User: What surface does this nanobody cover on its target, a DUF3077 domain-containing protein from Pseudomonas?

Target: MNTLSQVFTQPSTFGQTTSGAPLYSVQAGLPLSEVLEQVAINLDNAAVLCAETVDADLQTGRSMNQIIAQLVEASRGLIDAALDGCNHPGHLLDEVL

Starting nanobody: QVQLVESGGGLVQAGGSLRLSCAASGFTSSLRTDRWYRQAPGKEREWVAAIIVGIGFTYYADSVKGRFTISRDNAKNTVYLQMNSLKPEDTAVYYCNVVEYYSIYDPIQYWGQGTQVTVSA

A model of the two together, with the target as the first chain:
């Protein structure tokens, strides 16, 4: 059994509506390994978008940059939720059982 | 080994449609951009369309916007170019191109052999 599979996310928000309310939330209870896989995918896609901006026209390049920013923001939210989970390990339920 | 196999070219009258396919195999990464290029006789090869595989973002050369659509079937690892409202100016050899990334500074490109598209007036 892998002890890293015992780390689960705590909730973390990112993004804002025009009124300043949180737009997105990372669900609690996601396994660390699944979060890390998604972050790696997001960052790889952001890197591909960065490479594609070199030859894009201005409007296309701006659209790509917006998607890059969204992927980076979501990745940070996922990492924050995982880090919070590391600081609040799943063993907090062991005192009941 | 990486292989790209194009198909779907042919002769079509102006205003007609064709769908090109490029079947890809041998890739080890999903971090790819699939592209179509074309080369008319006596001209330089020019970019036509691209799709970023992981997110499905598409973009096009101005000369084909609204007429051509790039898409892919992920299960078949096949990219398509639907060409509508074809013009004689679209006559060219069309090439499938795949860029595989390890980083933004380390791309590897692969090219197909091309498929002829001829649009008669």

Model: It covers a largely helical surface, where target residues such as Val48, Leu49, Met64 and Ile67 lie beside the acidic Asp44 and Glu52. Numbering is sequential along each chain, rather than by an antibody scheme. All structures and binding outcomes here are computed, and none has been measured.

User: Each mutant is compared with the reference, the best design so far. Binder Leu31 in CDR1 touches target Asp44 and Val48; Phe57 in CDR2 covers target Thr60, Ser63, Met64 and Ile67; Tyr101 in CDR3 meets target Val48 and Ala51 and hydrogen-bonds to Glu52. What is expected from Leu31 to Phe, Phe57 to Leu and Tyr101 to Met together?

Model: Binding is predicted to be much weaker. No reliable bound arrangement emerges. Losing two aromatic rings may matter, but the substitutions cannot be judged separately.

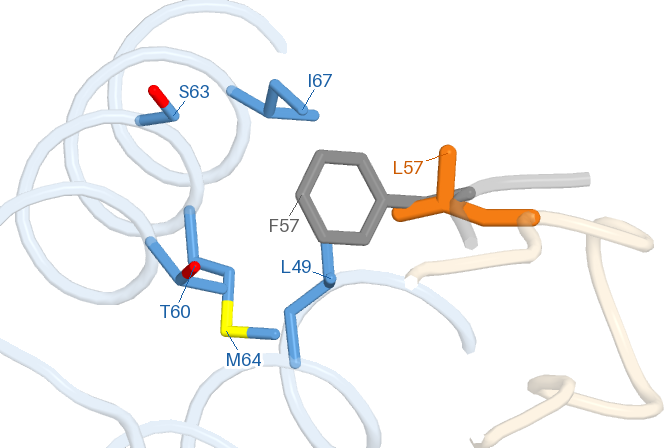
Phe57 to Leu near target Leu49, Thr60, Ser63, Met64 and Ile67, with the old side chain gray, the new one orange and target residues blue. These views use one predicted model apiece and draw its polar contacts as dashes; some don't hold up in repeat predictions, and the text doesn't count them.

User: Binder Ile104 in CDR3 rests against target Ala47. Does Ile104 to Ala improve binding?

Model: No, it is predicted to be roughly neutral. Alanine only grazes Ala47, so the larger side chain seems to add little.

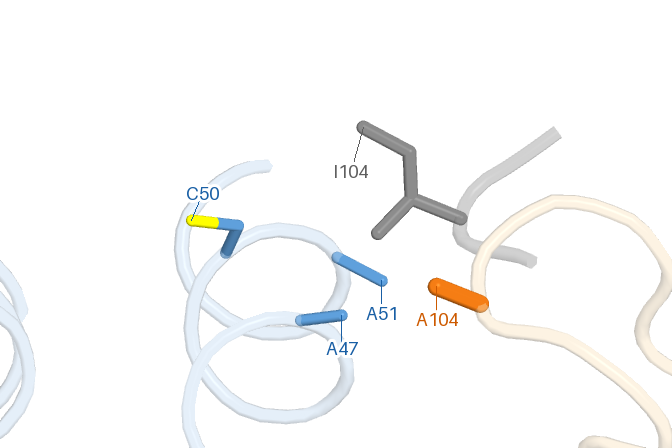
Ile104 to Ala near target Ala47, Cys50 and Ala51.

User: Binder Tyr59 in CDR2 hydrogen-bonds to target Glu52 and lies against Thr60 and Met64. Would Tyr59 to Val disrupt binding?

Model: Yes, severely, in the prediction. The complex cannot be modelled with confidence. Valine is probably too short to span those residues, and it has no side-chain hydrogen-bond donor.

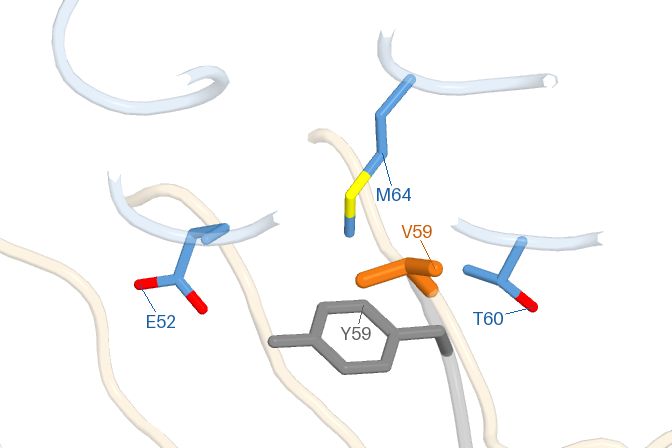
Tyr59 to Val near target Glu52, Thr60 and Met64.

User: How does Leu31 to Asn fare, given the binder leucine's contacts with target Asp44 and Val48?

Model: It is predicted to fare better and becomes the reference. Asparagine gives up Val48 but hydrogen-bonds to Asp44. A polar amide likely suits that carboxylate better than a hydrocarbon does.

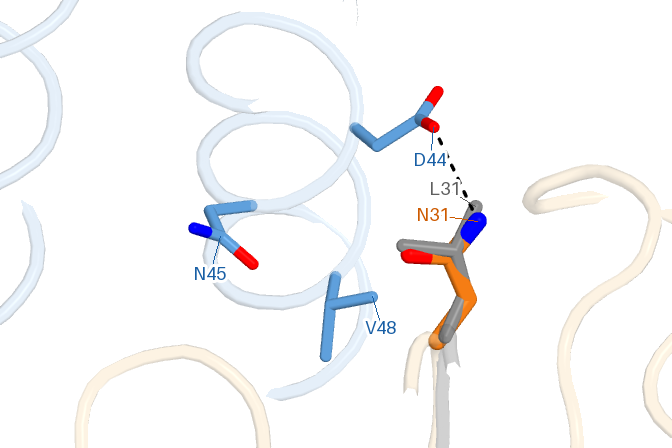
Leu31 to Asn near target Asp44, Asn45 and Val48.

User: Binder Thr33 in CDR1 and Tyr59 both hydrogen-bond to target Glu52. What is expected from Thr33 to Val with Tyr59 to Trp?

Model: Binding is predicted to improve, and both carry forward. The two hydrogen bonds disappear, as does binder Ile52's contact with Glu52. However, valine still touches Glu52, and tryptophan covers target Glu52, Thr60 and Met64. The broader ring may compensate, though neither substitution is tested alone.

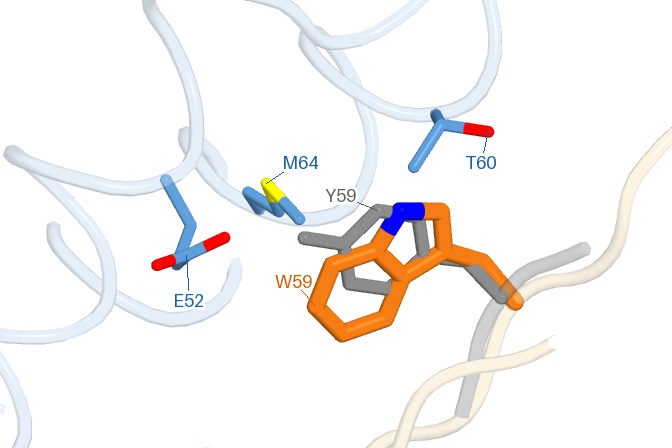
Tyr59 to Trp near target Glu52, Thr60 and Met64.

User: Binder Ile104 now touches both target Ala47 and Ala51. Does Ile104 to Ala improve binding in this setting?

Model: No, predicted binding is about the same, so isoleucine stays. Alanine merely brushes both residues, suggesting that this contact is peripheral.

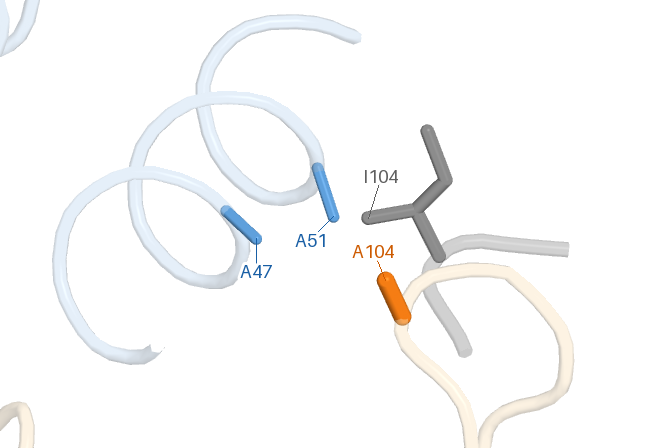
Ile104 to Ala near target Ala47 and Ala51.

User: Would Tyr101 to Ser disrupt binding? That binder tyrosine meets target Val48, Ala51 and Glu52.

Model: Yes, a large loss is predicted, with no dependable placement on the target. Serine retains a hydroxyl but probably lacks the reach to bond with Glu52 and the surface to cover Val48 and Ala51.

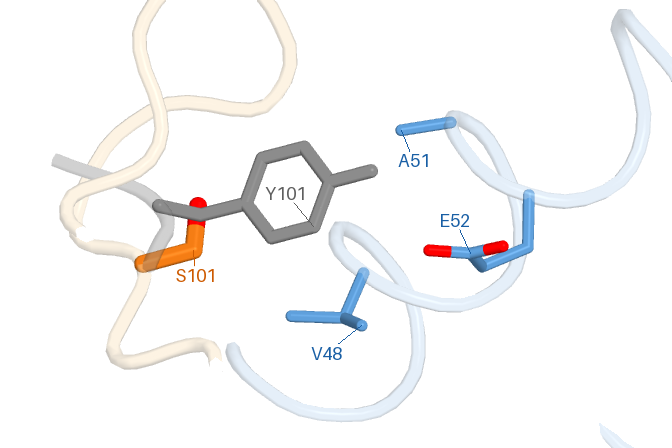
Tyr101 to Ser near target Val48, Ala51 and Glu52.

User: Binder Val33 touches target Glu52, while Thr58 in CDR2 makes no lasting contact. How does Val33 to Thr with Thr58 to Pro fare?

Model: About equally in the prediction, so neither is kept. Threonine regains its hydrogen bond to Glu52, and proline stays off the target. The contacts do not explain why the extra bond brings no gain.

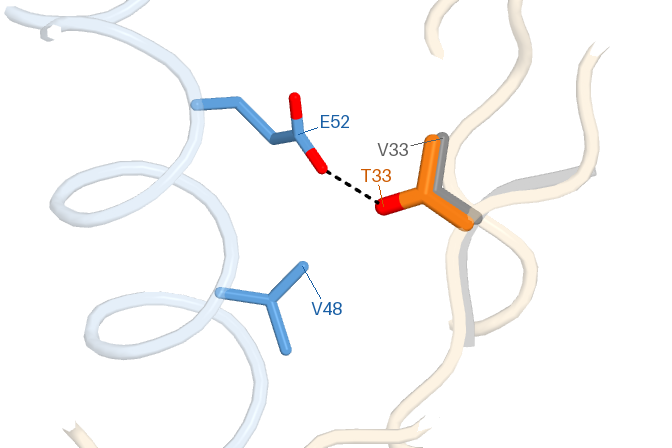
Val33 to Thr near target Val48 and Glu52.

User: What is expected from Val33 to Thr, Ile55 to Val and Ile108 to Thr? Binder Val33 meets target Glu52, Ile55 in CDR2 touches target Asn45 and Leu49, and Ile108 in CDR3 has no stable contact.

Model: Predicted binding improves, and all three enter the reference. Thr33 hydrogen-bonds to Glu52, Val55 keeps both contacts, and Thr108 remains off the target. Binder Ile52 regains Glu52, while the framework's Asp62 no longer sits close to the like-charged target Asp57. A subtle repositioning may help, but no single substitution can take the credit.

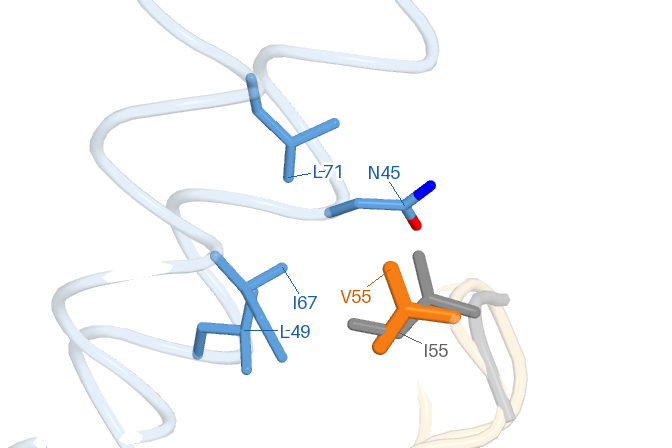
Ile55 to Val near target Asn45, Leu49, Ile67 and Leu71.

User: Does Tyr101 to Leu improve binding, replacing the binder ring that covers target Val48 and Ala51 and bonds to Glu52?

Model: No, it makes predicted binding worse. Leucine touches target Ala47, Val48 and Ala51 but cannot hydrogen-bond to Glu52, and binder Val55 loses target Leu49. Nonpolar bulk apparently does only part of tyrosine's job.

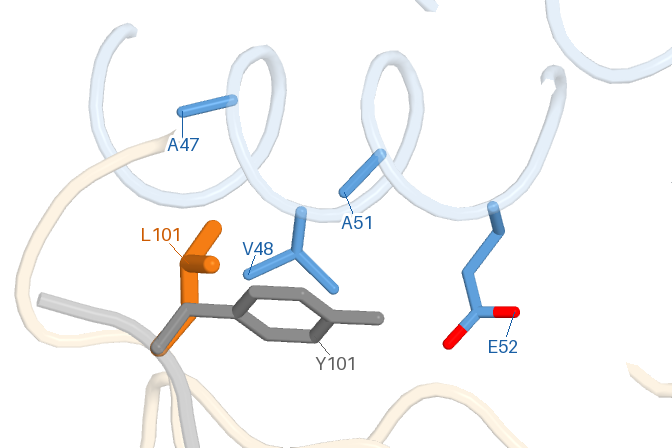
Tyr101 to Leu near target Ala47, Val48, Ala51 and Glu52.

User: Binder Ser30 in CDR1 has no regular partner, and Ile104 meets target Ala47 and Ala51. Would Ser30 to Asp with Ile104 to Ala disrupt binding?

Model: No, modelled binding looks undisturbed, and the reference stands. Neither new residue holds a contact, so the touch on those target alanines seems dispensable.

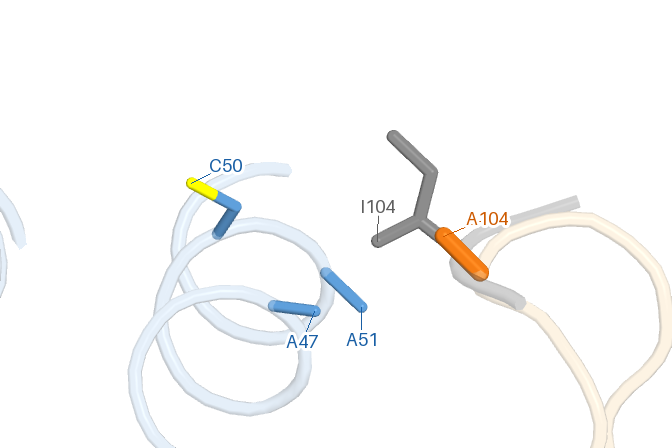
Ile104 to Ala near target Ala47, Cys50 and Ala51.

User: How does Ile104 to Ala fare with Pro107 to Gly, at a binder CDR3 position without a persistent contact?

Model: About equally, by prediction, so it is not adopted. Ala104 retains target Ala47, glycine gains no partner, and binder Ile52 loses target Val48. The loop appears to tolerate the added flexibility.

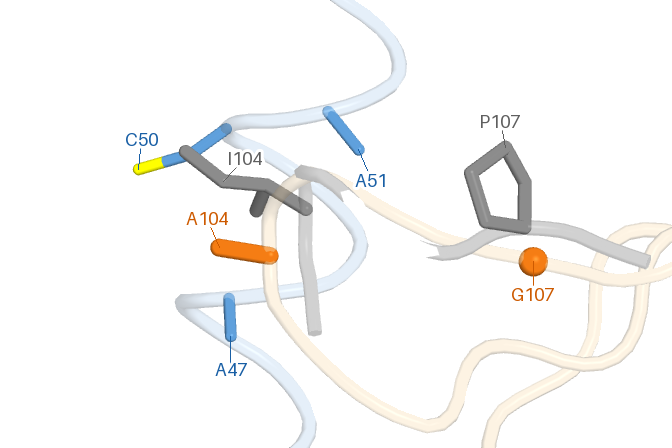
Ile104 to Ala and Pro107 to Gly, with target Ala47, Cys50 and Ala51.

User: Binder Tyr105 in CDR3 also lacks a stable contact. What is expected from Ile104 to Ala with Tyr105 to Phe?

Model: Binding is expected to stay about the same, leaving the reference in place. Ala104 touches target Ala47 and Phe105 stays clear, so the removed hydroxyl likely has little role at the interface.

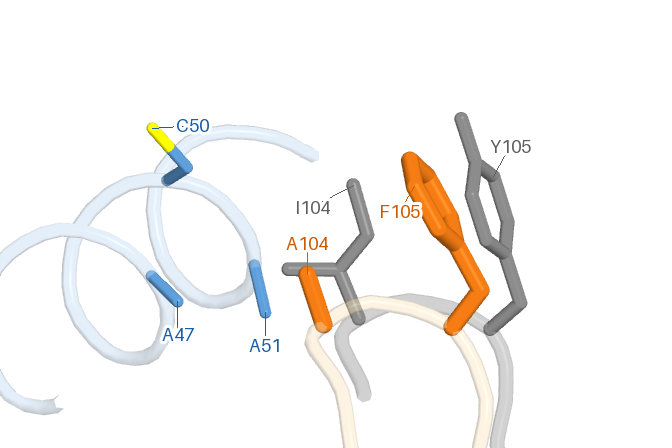
Ile104 to Ala and Tyr105 to Phe, with target Ala47, Cys50 and Ala51.

User: Binder Gly54 in CDR2 makes a backbone hydrogen bond to target Asn45. Does Gly54 to Tyr, with Ile104 to Leu beside target Ala47 and Ala51, improve binding?

Model: No, predicted binding is far worse. Leucine keeps both contacts, but Tyr54 leans on Asn45 without the backbone bond, and binder Asp62 again approaches target Asp57. Since position 104 tolerates alanine, losing glycine is the likelier cause, though it is not isolated.

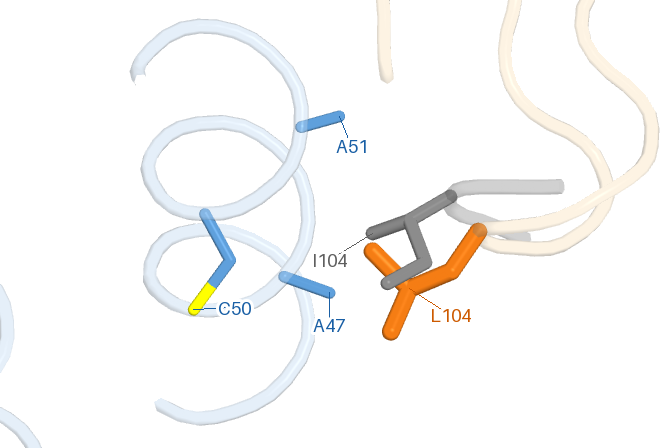
Ile104 to Leu near target Ala47, Cys50 and Ala51.

User: Binder Arg32 in CDR1 grazes target Val48, Trp59 covers target Glu52, Thr60 and Met64, and Tyr101 spans target Val48, Ala51 and Glu52. Would Arg32 to Gln, Trp59 to Tyr and Tyr101 to His disrupt binding?

Model: Yes, the predicted binding is weaker. Tyr59 and His101 both hydrogen-bond to Glu52, but histidine misses Ala51 and glutamine holds no contact. Binder Ile52 loses Val48, and binder Asp62 nears target Asp57. Hydrogen bonds may not make up for reduced packing, although the three effects cannot be separated.

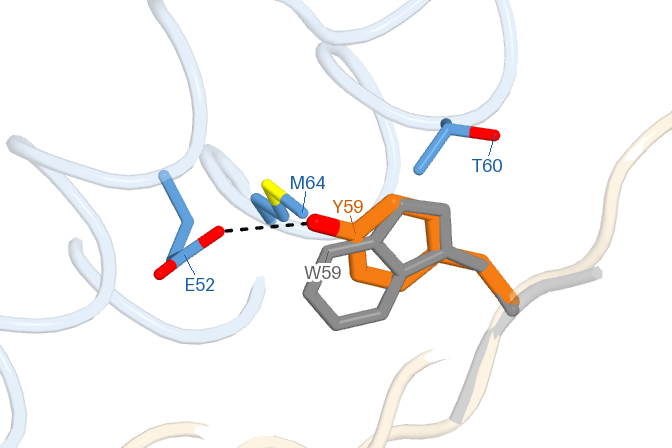
Trp59 to Tyr near target Glu52, Thr60 and Met64.

User: How does Arg32 to Lys with Ile104 to Ala fare, altering the binder's light touch on target Val48 and its contact with Ala47 and Ala51?

Model: It is computed to fare about equally and is not kept. Lysine preserves the charge and still skims Val48, while alanine loses contact. Both positions seem marginal to the interface.

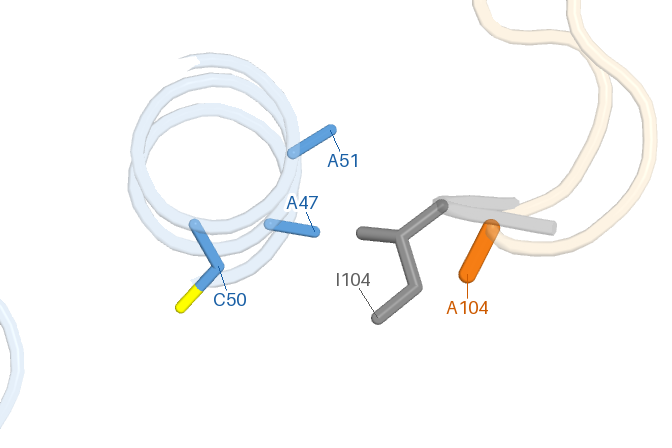
Ile104 to Ala near target Ala47, Cys50 and Ala51.

User: Binder Asn31 now touches target Asp44 without a steady hydrogen bond. What is expected from Asn31 to Leu?

Model: Binding is predicted to diminish, even though leucine touches Asp44 and adds target Val48. This mirrors the earlier swap and suggests that polarity beside the aspartate matters more than extra nonpolar contact.

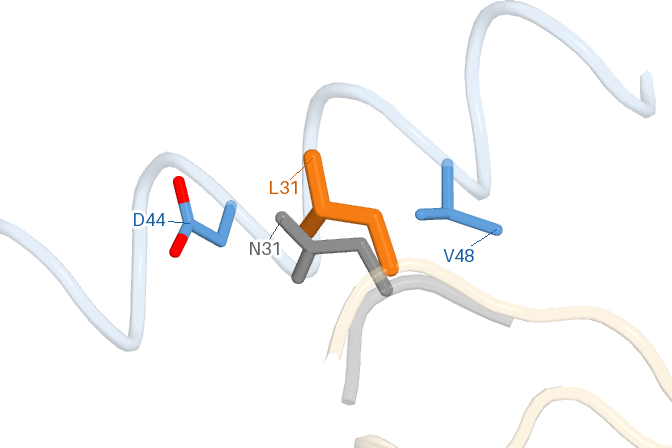
Asn31 to Leu near target Asp44 and Val48.

User: Binder Ile52 in CDR2 touches target Val48, Leu49 and Glu52, Gly54 bonds to target Asn45, and Tyr101 meets target Val48, Ala51 and Glu52. Does Ile52 to Leu with Gly54 to Ser and Tyr101 to Arg improve binding?

Model: No, it is predicted to be much worse, and no convincing complex forms in the model. Three interface positions change together, so the cause is unresolved.

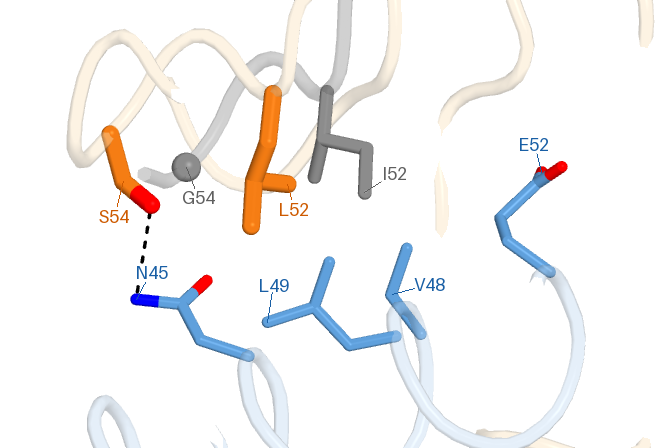
Ile52 to Leu and Gly54 to Ser, with target Asn45, Val48, Leu49 and Glu52.

User: Which design is best overall?

Model: The one carrying Leu31 to Asn, Ile55 to Val, Tyr59 to Trp and Ile108 to Thr, with Thr33 restored. Its predicted binding is far better than the start's, and its modelled interface is moderately confident.

Final nanobody: QVQLVESGGGLVQAGGSLRLSCAASGFTSSNRTDRWYRQAPGKEREWVAAIIVGVGFTWYADSVKGRFTISRDNAKNTVYLQMNSLKPEDTAVYYCNVVEYYSIYDPTQYWGQGTQVTVSA

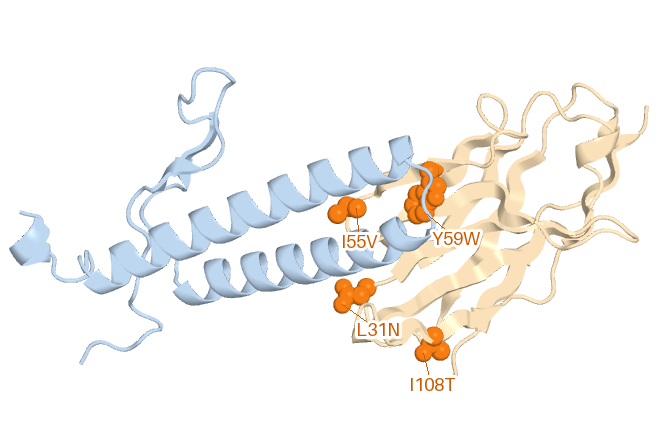
The final complex, with the target pale blue, the binder pale orange and side chains that differ from the start as orange spheres.

User: What does this target want from a binder?

Model: The predictions favor a large aromatic residue at binder position 59, over target Thr60 and Met64, and tyrosine at 101, which both covers target Val48 and Ala51 and bonds to Glu52. Binder Thr33 and Arg35 further engage that glutamate through a hydrogen bond and a salt bridge. Beside target Asp44, the predictions favor polar asparagine over leucine at 31.

The best model also places binder Ile52, Val55 and Phe57 on the target's nonpolar residues and Gly54 against target Asn45, although none of these is tested alone. Binder position 104 tolerates a smaller side chain. The predictions argue against small residues at 59 or 101, against a purely nonpolar replacement for Tyr101 and, more tentatively, against replacing Gly54 or bringing binder Asp62 close to target Asp57.